# Side-chain replacements in a minibinder against GrpE

The target was GrpE from Dethiosulfovibrio, a nucleotide exchange factor for the chaperone DnaK. The site lay mostly on helices, with a contribution from nearby strands.

Target sequence: MEEIKDLHDEEGREVQDEAACEVVGEDPSTDITDLESRIEELEEERDRFKELAARAQADLINYRTRMEREMSRTKELACERSALEMFPVLDNLDRVLQVKDGSDLDTVVEGIRMVRKQFLSALEALGVETVESVGKSFSPQYHEAIGMVEVEDEEQDGIVIDEFQTGYVLAGKVIRPAKVRVGSYKG

Starting binder sequence: MSKKDKKKKKEIKAVLEFLLEFLKSAKEFVKNFAGGVPKAEPTIKMYDLLIKAIEELLKILDS

Structure prediction before any mutation:
């Protein structure tokens, strides 16, 4: 049975031309051979275009697969970054919970202030800043006035007196205006 | 003990309730944005831990 003697022939250098030709009549139009030659040219061109199309389709599929992987990775990195920025907030909450034994109300308030500070720091690390409001001149770009309050000091006219909702800025762009009450001098 | 303590507790409660609502919204955003992404689970768990910690502080204030 068959010699497993591996023939080590990597010479793919034969160019073969199989002439299976049947001459069909020499009718008046002697063009049958020309038409058959033309058909062969068109079939070769069609096969080339089919191969190019198949290759393009494969390239498109590979590109789409890679884009899907990159999008998934981008989402994972964004989630990871957000979590890392929140760990200090969790650490300070845990510290407050550990101190509650034997603690009075002022100790809890200080723990909450620390948590708030950590939360704002995490937002800043993500590129978010708060809008300055109380004590500042009202600015429609940064503030949304939800009401007015009468003030007796003329210098308080047009000044933000109270803040009901914090405003936020991202990279110099106001993403949420602060909701405030504005002083109105009745003069 | 007095009206000052009631005012302080009300202020603390308002801050904690704001943070709780913010964190719940942020958690839902992450779930909707990255749902089905395997590495999003640690981020969702982080928000759950923060929410739980704030809920514990609210219990202390109500006790």
């Amino acid at each position: 049975m068959e010699e497993i003697k591996d023939l080590h022939d990597e010479e793919g250098r034969e160019v073969q031309d199989e002439a299976a030709c049947e001459v069909v009549g020499e009718d008046p139009s002697t063009d049958i051979t020309d038409l058959e030659s033309r058909i062969e040219e068109l079939e070769e061109e069609r096969d080339r275009f089919k191969e190019l199309a198949a290759r393009a389709q494969a390239d498109l599929i590979n590109y789409r697969t890679r884009m899907e992987r990159e999008m998934s990775r981008t989402k994972e990195l964004a989630c990871e970054r957000s979590a890392l920025e929140m760990f200090p907030v969790l650490d300070n909450l845990d510290r407050v919970l550990q101190v509650k034994d034997g603690s009075d109300l002022d100790t809890v308030v200080e723990g909450i202030r620390m948590v708030r500070k950590q939360f704002l720091s995490a937002l800043e690390a993500l590129g978010v800043e708060t809008v300055e409001s109380v004590g500042k001149s009202f600015s429609p770009q940064y503030h949304e006035a939800i009401g007015m309050v009468e003030v007796e000091d003329e210098e308080q006219d047009g000044i933000v007196i109270d803040e009901f909702q914090t405003g936020y800025v991202l990279a110099g762009k106001v993403i949420r205006p602060a909701k405030v009450r504005v002083g109105s001098y009745k003069g | 003990m007095s009206k000052k303590d009631k005012k302080k507790k009300k202020e603390i409660k308002a801050v904690l309730e704001f943070l709780l609502e913010f964190l719940k919204s942020a958690k839902e955003f992450v779930k909707n944005f990255a749902g089905g992404v395997p590495k999003a689970e640690p981020t969702i768990k982080m928000y759950d831990l923060l929410i739980k910690a704030i809920e514990e502080l609210l219990k202390i204030l109500d006790s």

None of these binders was made or assayed, so all structures and binding effects are predictions. Each mutant was built on, and compared with, the best design at that point, called the current lead. Below, residues numbered up to 63 belong to the binder, and all higher numbers to the target.

## A26M+F29E+V37L+A53V

With A26M+F29E+V37L+A53V, the binder was predicted to bind far more tightly, and it became the current lead. The starting design could not be placed reliably on GrpE. Now Met26 lay against the target's Met86 and Leu123, Glu29 formed a salt bridge with Lys173, the loop residue Leu37 met Ser72, Lys75 and Glu76, and Val53 touched Leu93 and Leu97. Hydrophobic packing and charge pairing plausibly both helped, though no replacement was tested alone.

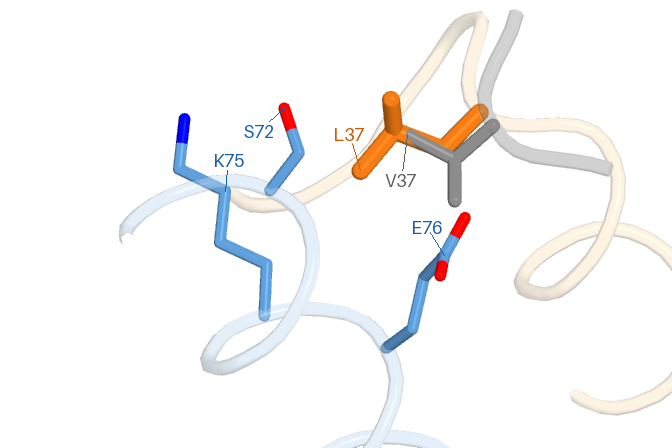
V37L beside Ser72, Lys75 and Glu76, with the old side chain gray, the new one orange and target residues blue. Dashes in these pictures mark polar contacts in a single prediction; some don't hold up in repeat predictions, and the text doesn't count them.

## E11Y+F22Y+A40G+L49V

Mutant E11Y+F22Y+A40G+L49V was predicted to be strongly affinity-lowering and was dropped. In the current lead, Glu11 paired with the target's Arg113, Phe22 sat among Phe119, Leu123, Tyr168 and Ile175, Ala40 touched Cys79, and Leu49 touched Leu90. The mutant had no dependable binding mode. A lost charge, a hydroxyl in hydrophobic surroundings and a helix-loosening glycine were all possible causes.

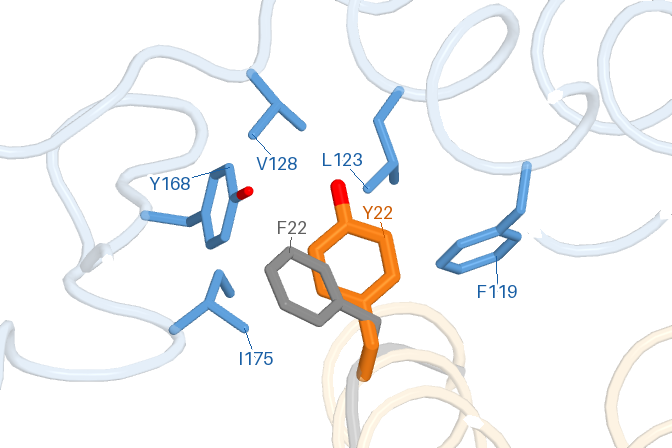
F22Y, laid onto the earlier design's pose, among target residues Phe119, Leu123, Tyr168 and Ile175.

## F22M

As a result of F22M, predicted affinity was gained, giving a new lead. In the binder's first helix, Met22 kept the contacts with Phe119, Tyr168 and Ile175, gave up Leu123 and reached Arg176. A flexible hydrophobic chain may have fitted this patch better than a rigid ring.

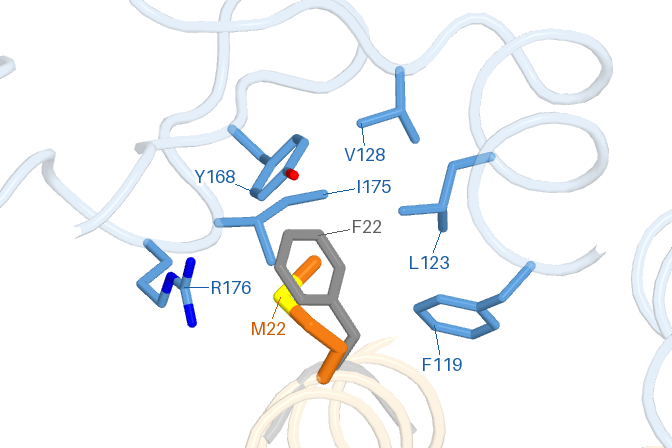
F22M with target residues Phe119, Leu123, Tyr168, Ile175 and Arg176.

## V53A

With V53A, the modelled binder appeared to bind about as tightly, and the current lead stayed. Alanine, in the second helix, kept the target's Leu93 but lost Leu97. New contacts from Glu56 to Leu97 and from Leu57 to Val96 may have compensated.

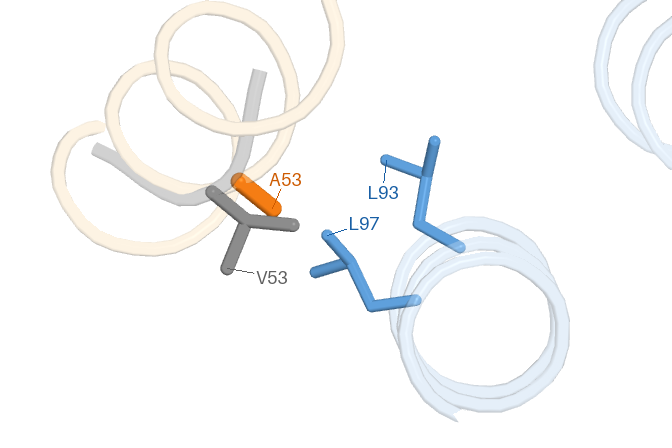
V53A beside target residues Leu93 and Leu97.

## L16V

L16V was computed to be affinity-lowering and was not kept. Leu16 had rested against the target's Ile112, which the shorter valine only grazed. The second helix also lost contacts with Leu90 and Leu97, suggesting a disturbance that spread beyond the replaced residue.

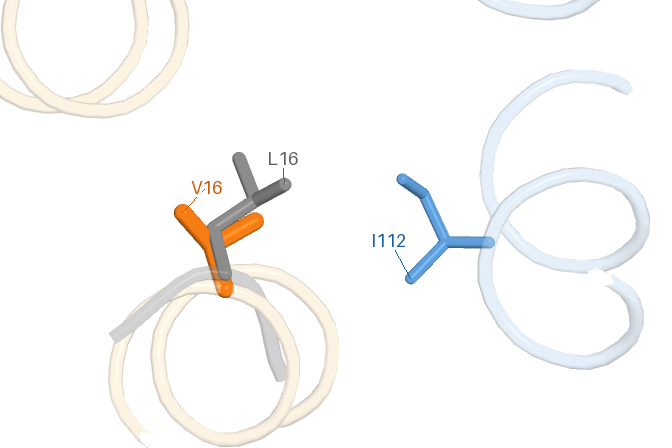
L16V next to target residue Ile112.

## I12G+L37V+K39M+M46L

After I12G+L37V+K39M+M46L, predicted affinity was essentially neither gained nor lost, so the current lead remained. Gly12 surrendered nearly all of isoleucine's packing against Val108, Val109 and Ile112, and Val37 lost Ser72. Met39, however, added Cys79, Glu80 and a backbone hydrogen bond to Glu76, while Leu46 exchanged Leu90 for Ala83. Gains and losses may have cancelled.

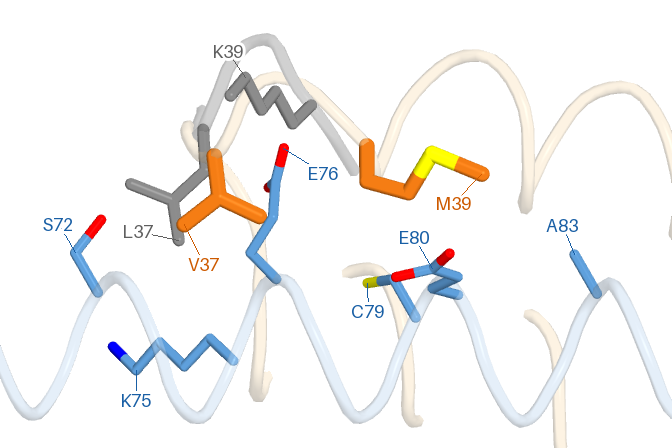
L37V and K39M with target residues Ser72, Lys75, Glu76, Cys79 and Glu80.

## V15T+L50V+V53S

With V15T+L50V+V53S, the binder was expected to bind less tightly, and it was set aside. Thr15 retained Ile112 and Arg116, but Val50 lost Met86 and Val89, and Ser53 merely brushed Leu90 and Leu97. Smaller or more polar side chains probably covered this hydrophobic stretch of the target less well.

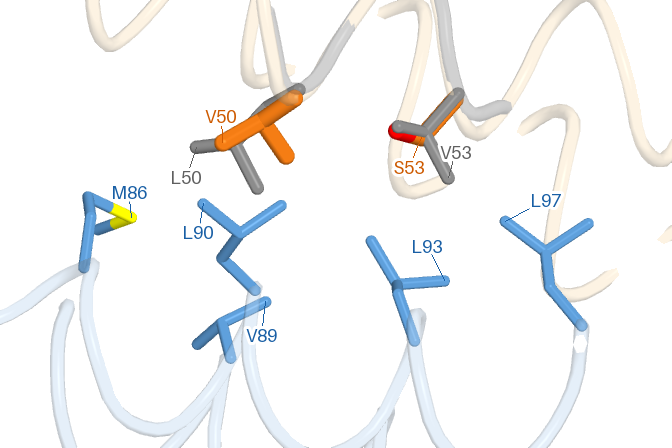
L50V and V53S facing target residues Met86, Val89, Leu90, Leu93 and Leu97.

## S25A+M46L+L50I

Mutant S25A+M46L+L50I was predicted to be affinity-enhancing and became the current lead. Ala25, like serine, scarcely reached the target's Ile175. Leu46 kept Phe87 and traded Leu90 for Ala83, while Ile50 kept Met86 and Leu90 but lost Val89. These contacts did not explain the gain, although alanine's preference for helices may have contributed.

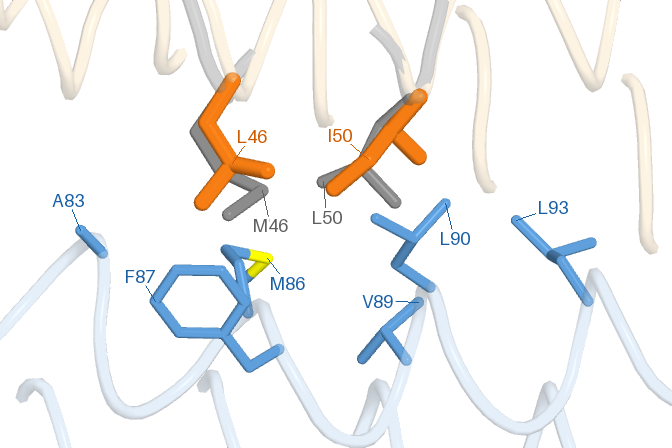
L50I and M46L with target residues Ala83, Met86, Phe87, Val89 and Leu90.

## K8E+M22A+K39A+Y47H

As a result of K8E+M22A+K39A+Y47H, much predicted affinity was lost, and the mutant was discarded. It could not be positioned with confidence. Previously, Lys8 had paired with the target's Asp106, Met22 had lain against Phe119, Tyr168 and Ile175, Lys39 had touched Glu76, and Tyr47 had hydrogen-bonded to Ser82. Charge repulsion near Asp106 and the loss of several anchors could each have played a part.

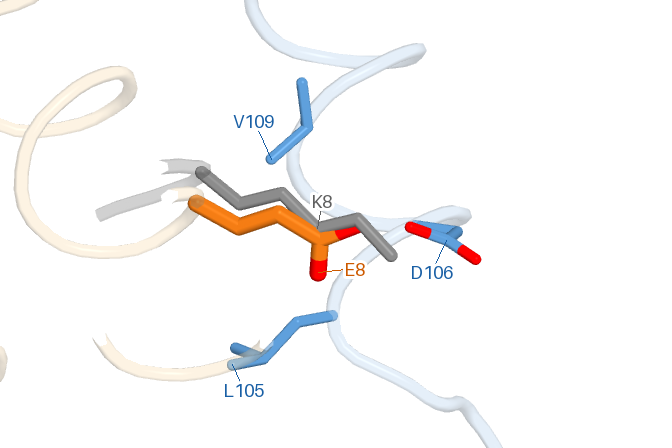
K8E near target residues Leu105, Asp106 and Val109.

## K8L+V15I+K39M

With K8L+V15I+K39M, modelled binding was about as tight, leaving the current lead in place. Leu8 preserved lysine's packing, while the binder's Lys4 took over the salt bridge to Asp106. Ile15 added Arg113 and Met39 again reached Cys79 and Glu80. Perhaps offsetting this, Leu16 lost Ile112 and Ala40 lost Cys79.

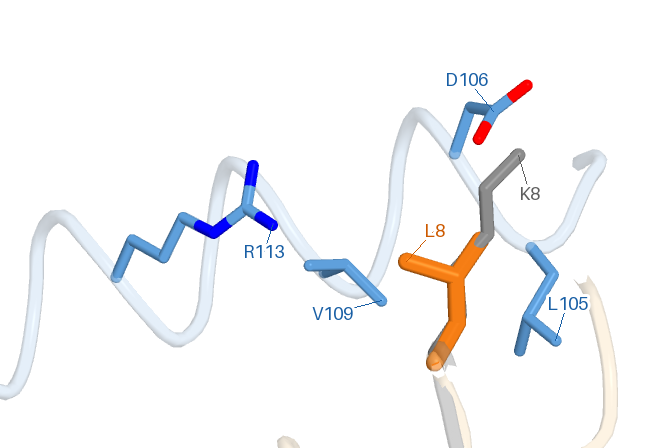
K8L with target residues Leu105, Asp106, Val109 and Arg113.

## L19M

L19M was predicted to be affinity-preserving and was not adopted. Methionine kept leucine's contact with the target's Phe119 and added Val115. Elsewhere, Leu49 regained Leu90 and Ala40 lost Cys79. The position seemed to accept either of these similarly sized hydrophobic chains.

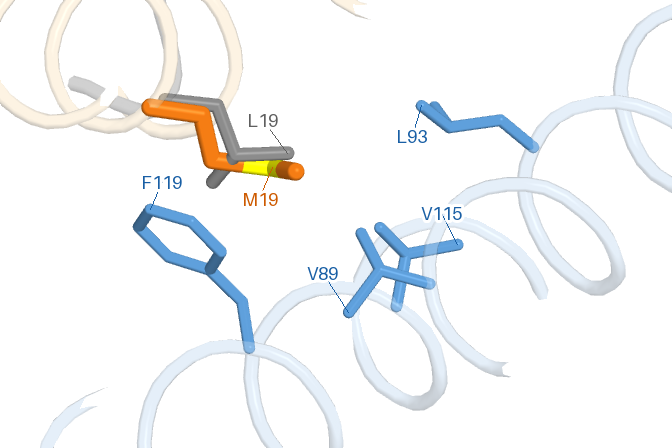
L19M among target residues Val89, Leu93, Val115 and Phe119.

## K8L

K8L alone brought no clear gain or loss of computed affinity, and the current lead stood. Leucine still lay against the target's Leu105, Asp106 and Val109, and Lys4 again supplied the salt bridge. The charge at position 8 thus seemed dispensable when a neighbor could stand in.

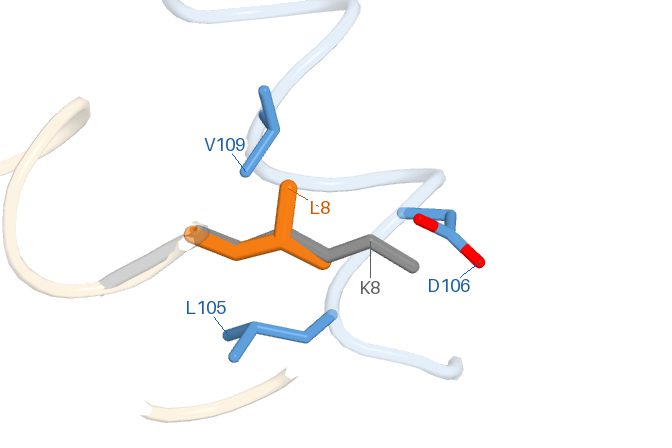
K8L beside target residues Leu105, Asp106 and Val109.

## A25W+A34I+L37N+K39Q

With A25W+A34I+L37N+K39Q, the binder was predicted to hold the target less tightly and was passed over. Trp25 gained packing against Leu170 and Ile175, as did Ile34 against Lys75 and Cys79, and Gln39 kept Glu76. Yet Asn37 lost most of leucine's contact, and Glu29 no longer packed against Lys173. The added bulk apparently failed to make up for these losses.

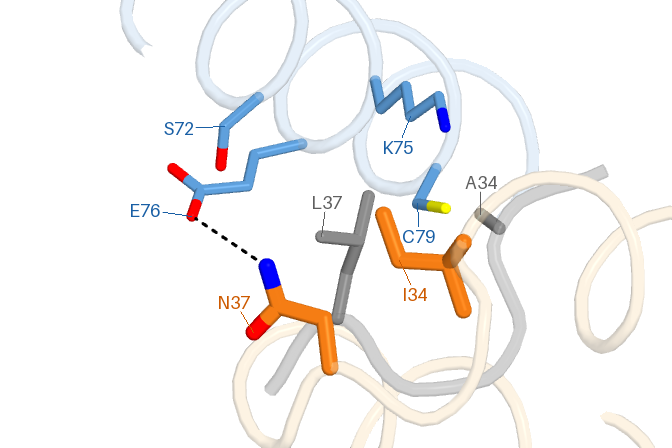
L37N and A34I with target residues Ser72, Lys75, Glu76 and Cys79.

## Y47N

Y47N was modelled as affinity-lowering, so tyrosine stayed. From the second helix, Tyr47 had hydrogen-bonded to the target's Ser82 and leaned on Met86. Asparagine lost the bond and hardly reached Met86, probably because it was too short to do either job.

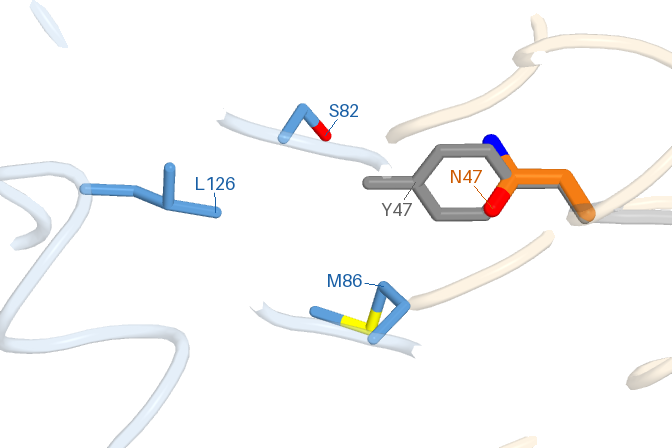
Y47N near target residues Ser82, Met86 and Leu126.

## D5E+K8F+I50L

As a result of D5E+K8F+I50L, predicted affinity fell, and the current lead was retained. All three positions kept their packing partners, and Lys4 once more paired with the target's Asp106. However, Ile12 lost Val108 and Leu16 lost Ile112. The phenyl ring may have nudged the first helix, though the other replacements could also have mattered.

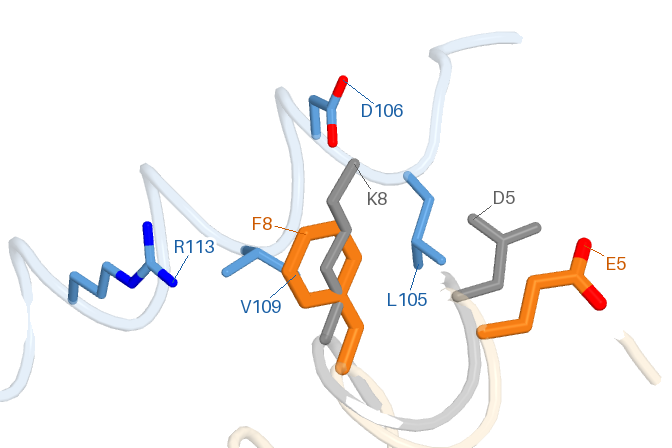
K8F and D5E with target residues Leu105, Asp106, Val109 and Arg113.

## E11D+L19F+E29D

With E11D+L19F+E29D, the binder was expected to bind far less tightly and was rejected. The aspartates kept their charge but, presumably for lack of reach, lost the salt bridges to the target's Arg113 and Lys173. Phe19 added Val115 and Arg116, while nearby Ile12, Leu16 and Phe18 lost contacts, possibly through crowding.

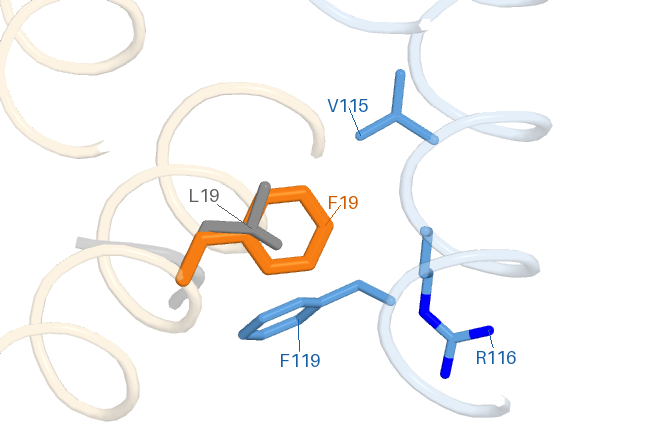
L19F against target residues Val115, Arg116 and Phe119.

## The final design

The best design came from S25A+M46L+L50I and carried F22M+S25A+A26M+F29E+V37L+M46L+L50I+A53V in all. It had a confidently modelled interface and was predicted to bind far better than the start.

Final binder sequence: MSKKDKKKKKEIKAVLEFLLEMLKAMKEEVKNFAGGLPKAEPTIKLYDLIIKVIEELLKILDS

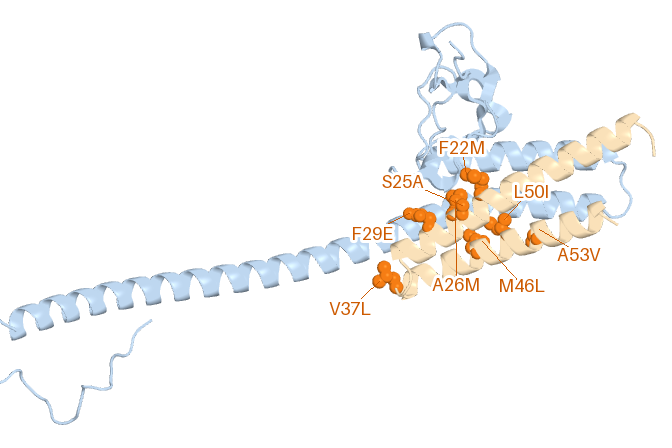
The final complex, with the target pale blue, the binder pale orange and side chains that differ from the start as orange spheres.

## What this target wants from a binder

Along the binder's first helix, the predictions favored hydrophobic side chains: Ile12, Val15 and Leu16 against the target's Ile112, and Leu19, Met22 and Met26 around Phe119. Methionine over phenylalanine at position 22 was the only gain isolated to one replacement. Glu11, Glu21 and Glu29 flanked this surface, pairing with the target's Arg113, Arg176 and Lys173.

In the loop, the predictions favored a nonpolar residue at position 37. On the second helix they favored Tyr47 against the target's Ser82 and Met86, and aliphatic residues at 46, 50 and 53 along the stretch from Ala83 to Leu97. Leucine at 8, methionine at 19 and alanine at 53 were tolerated.

The clearest changes to avoid were L16V and Y47N, each of which shortened a contacting side chain. Combined mutants also argued, less directly, against aspartate at 11 and 29, polar residues at 37 and 53, an acid at 8, and aromatic bulk at 8 or 19.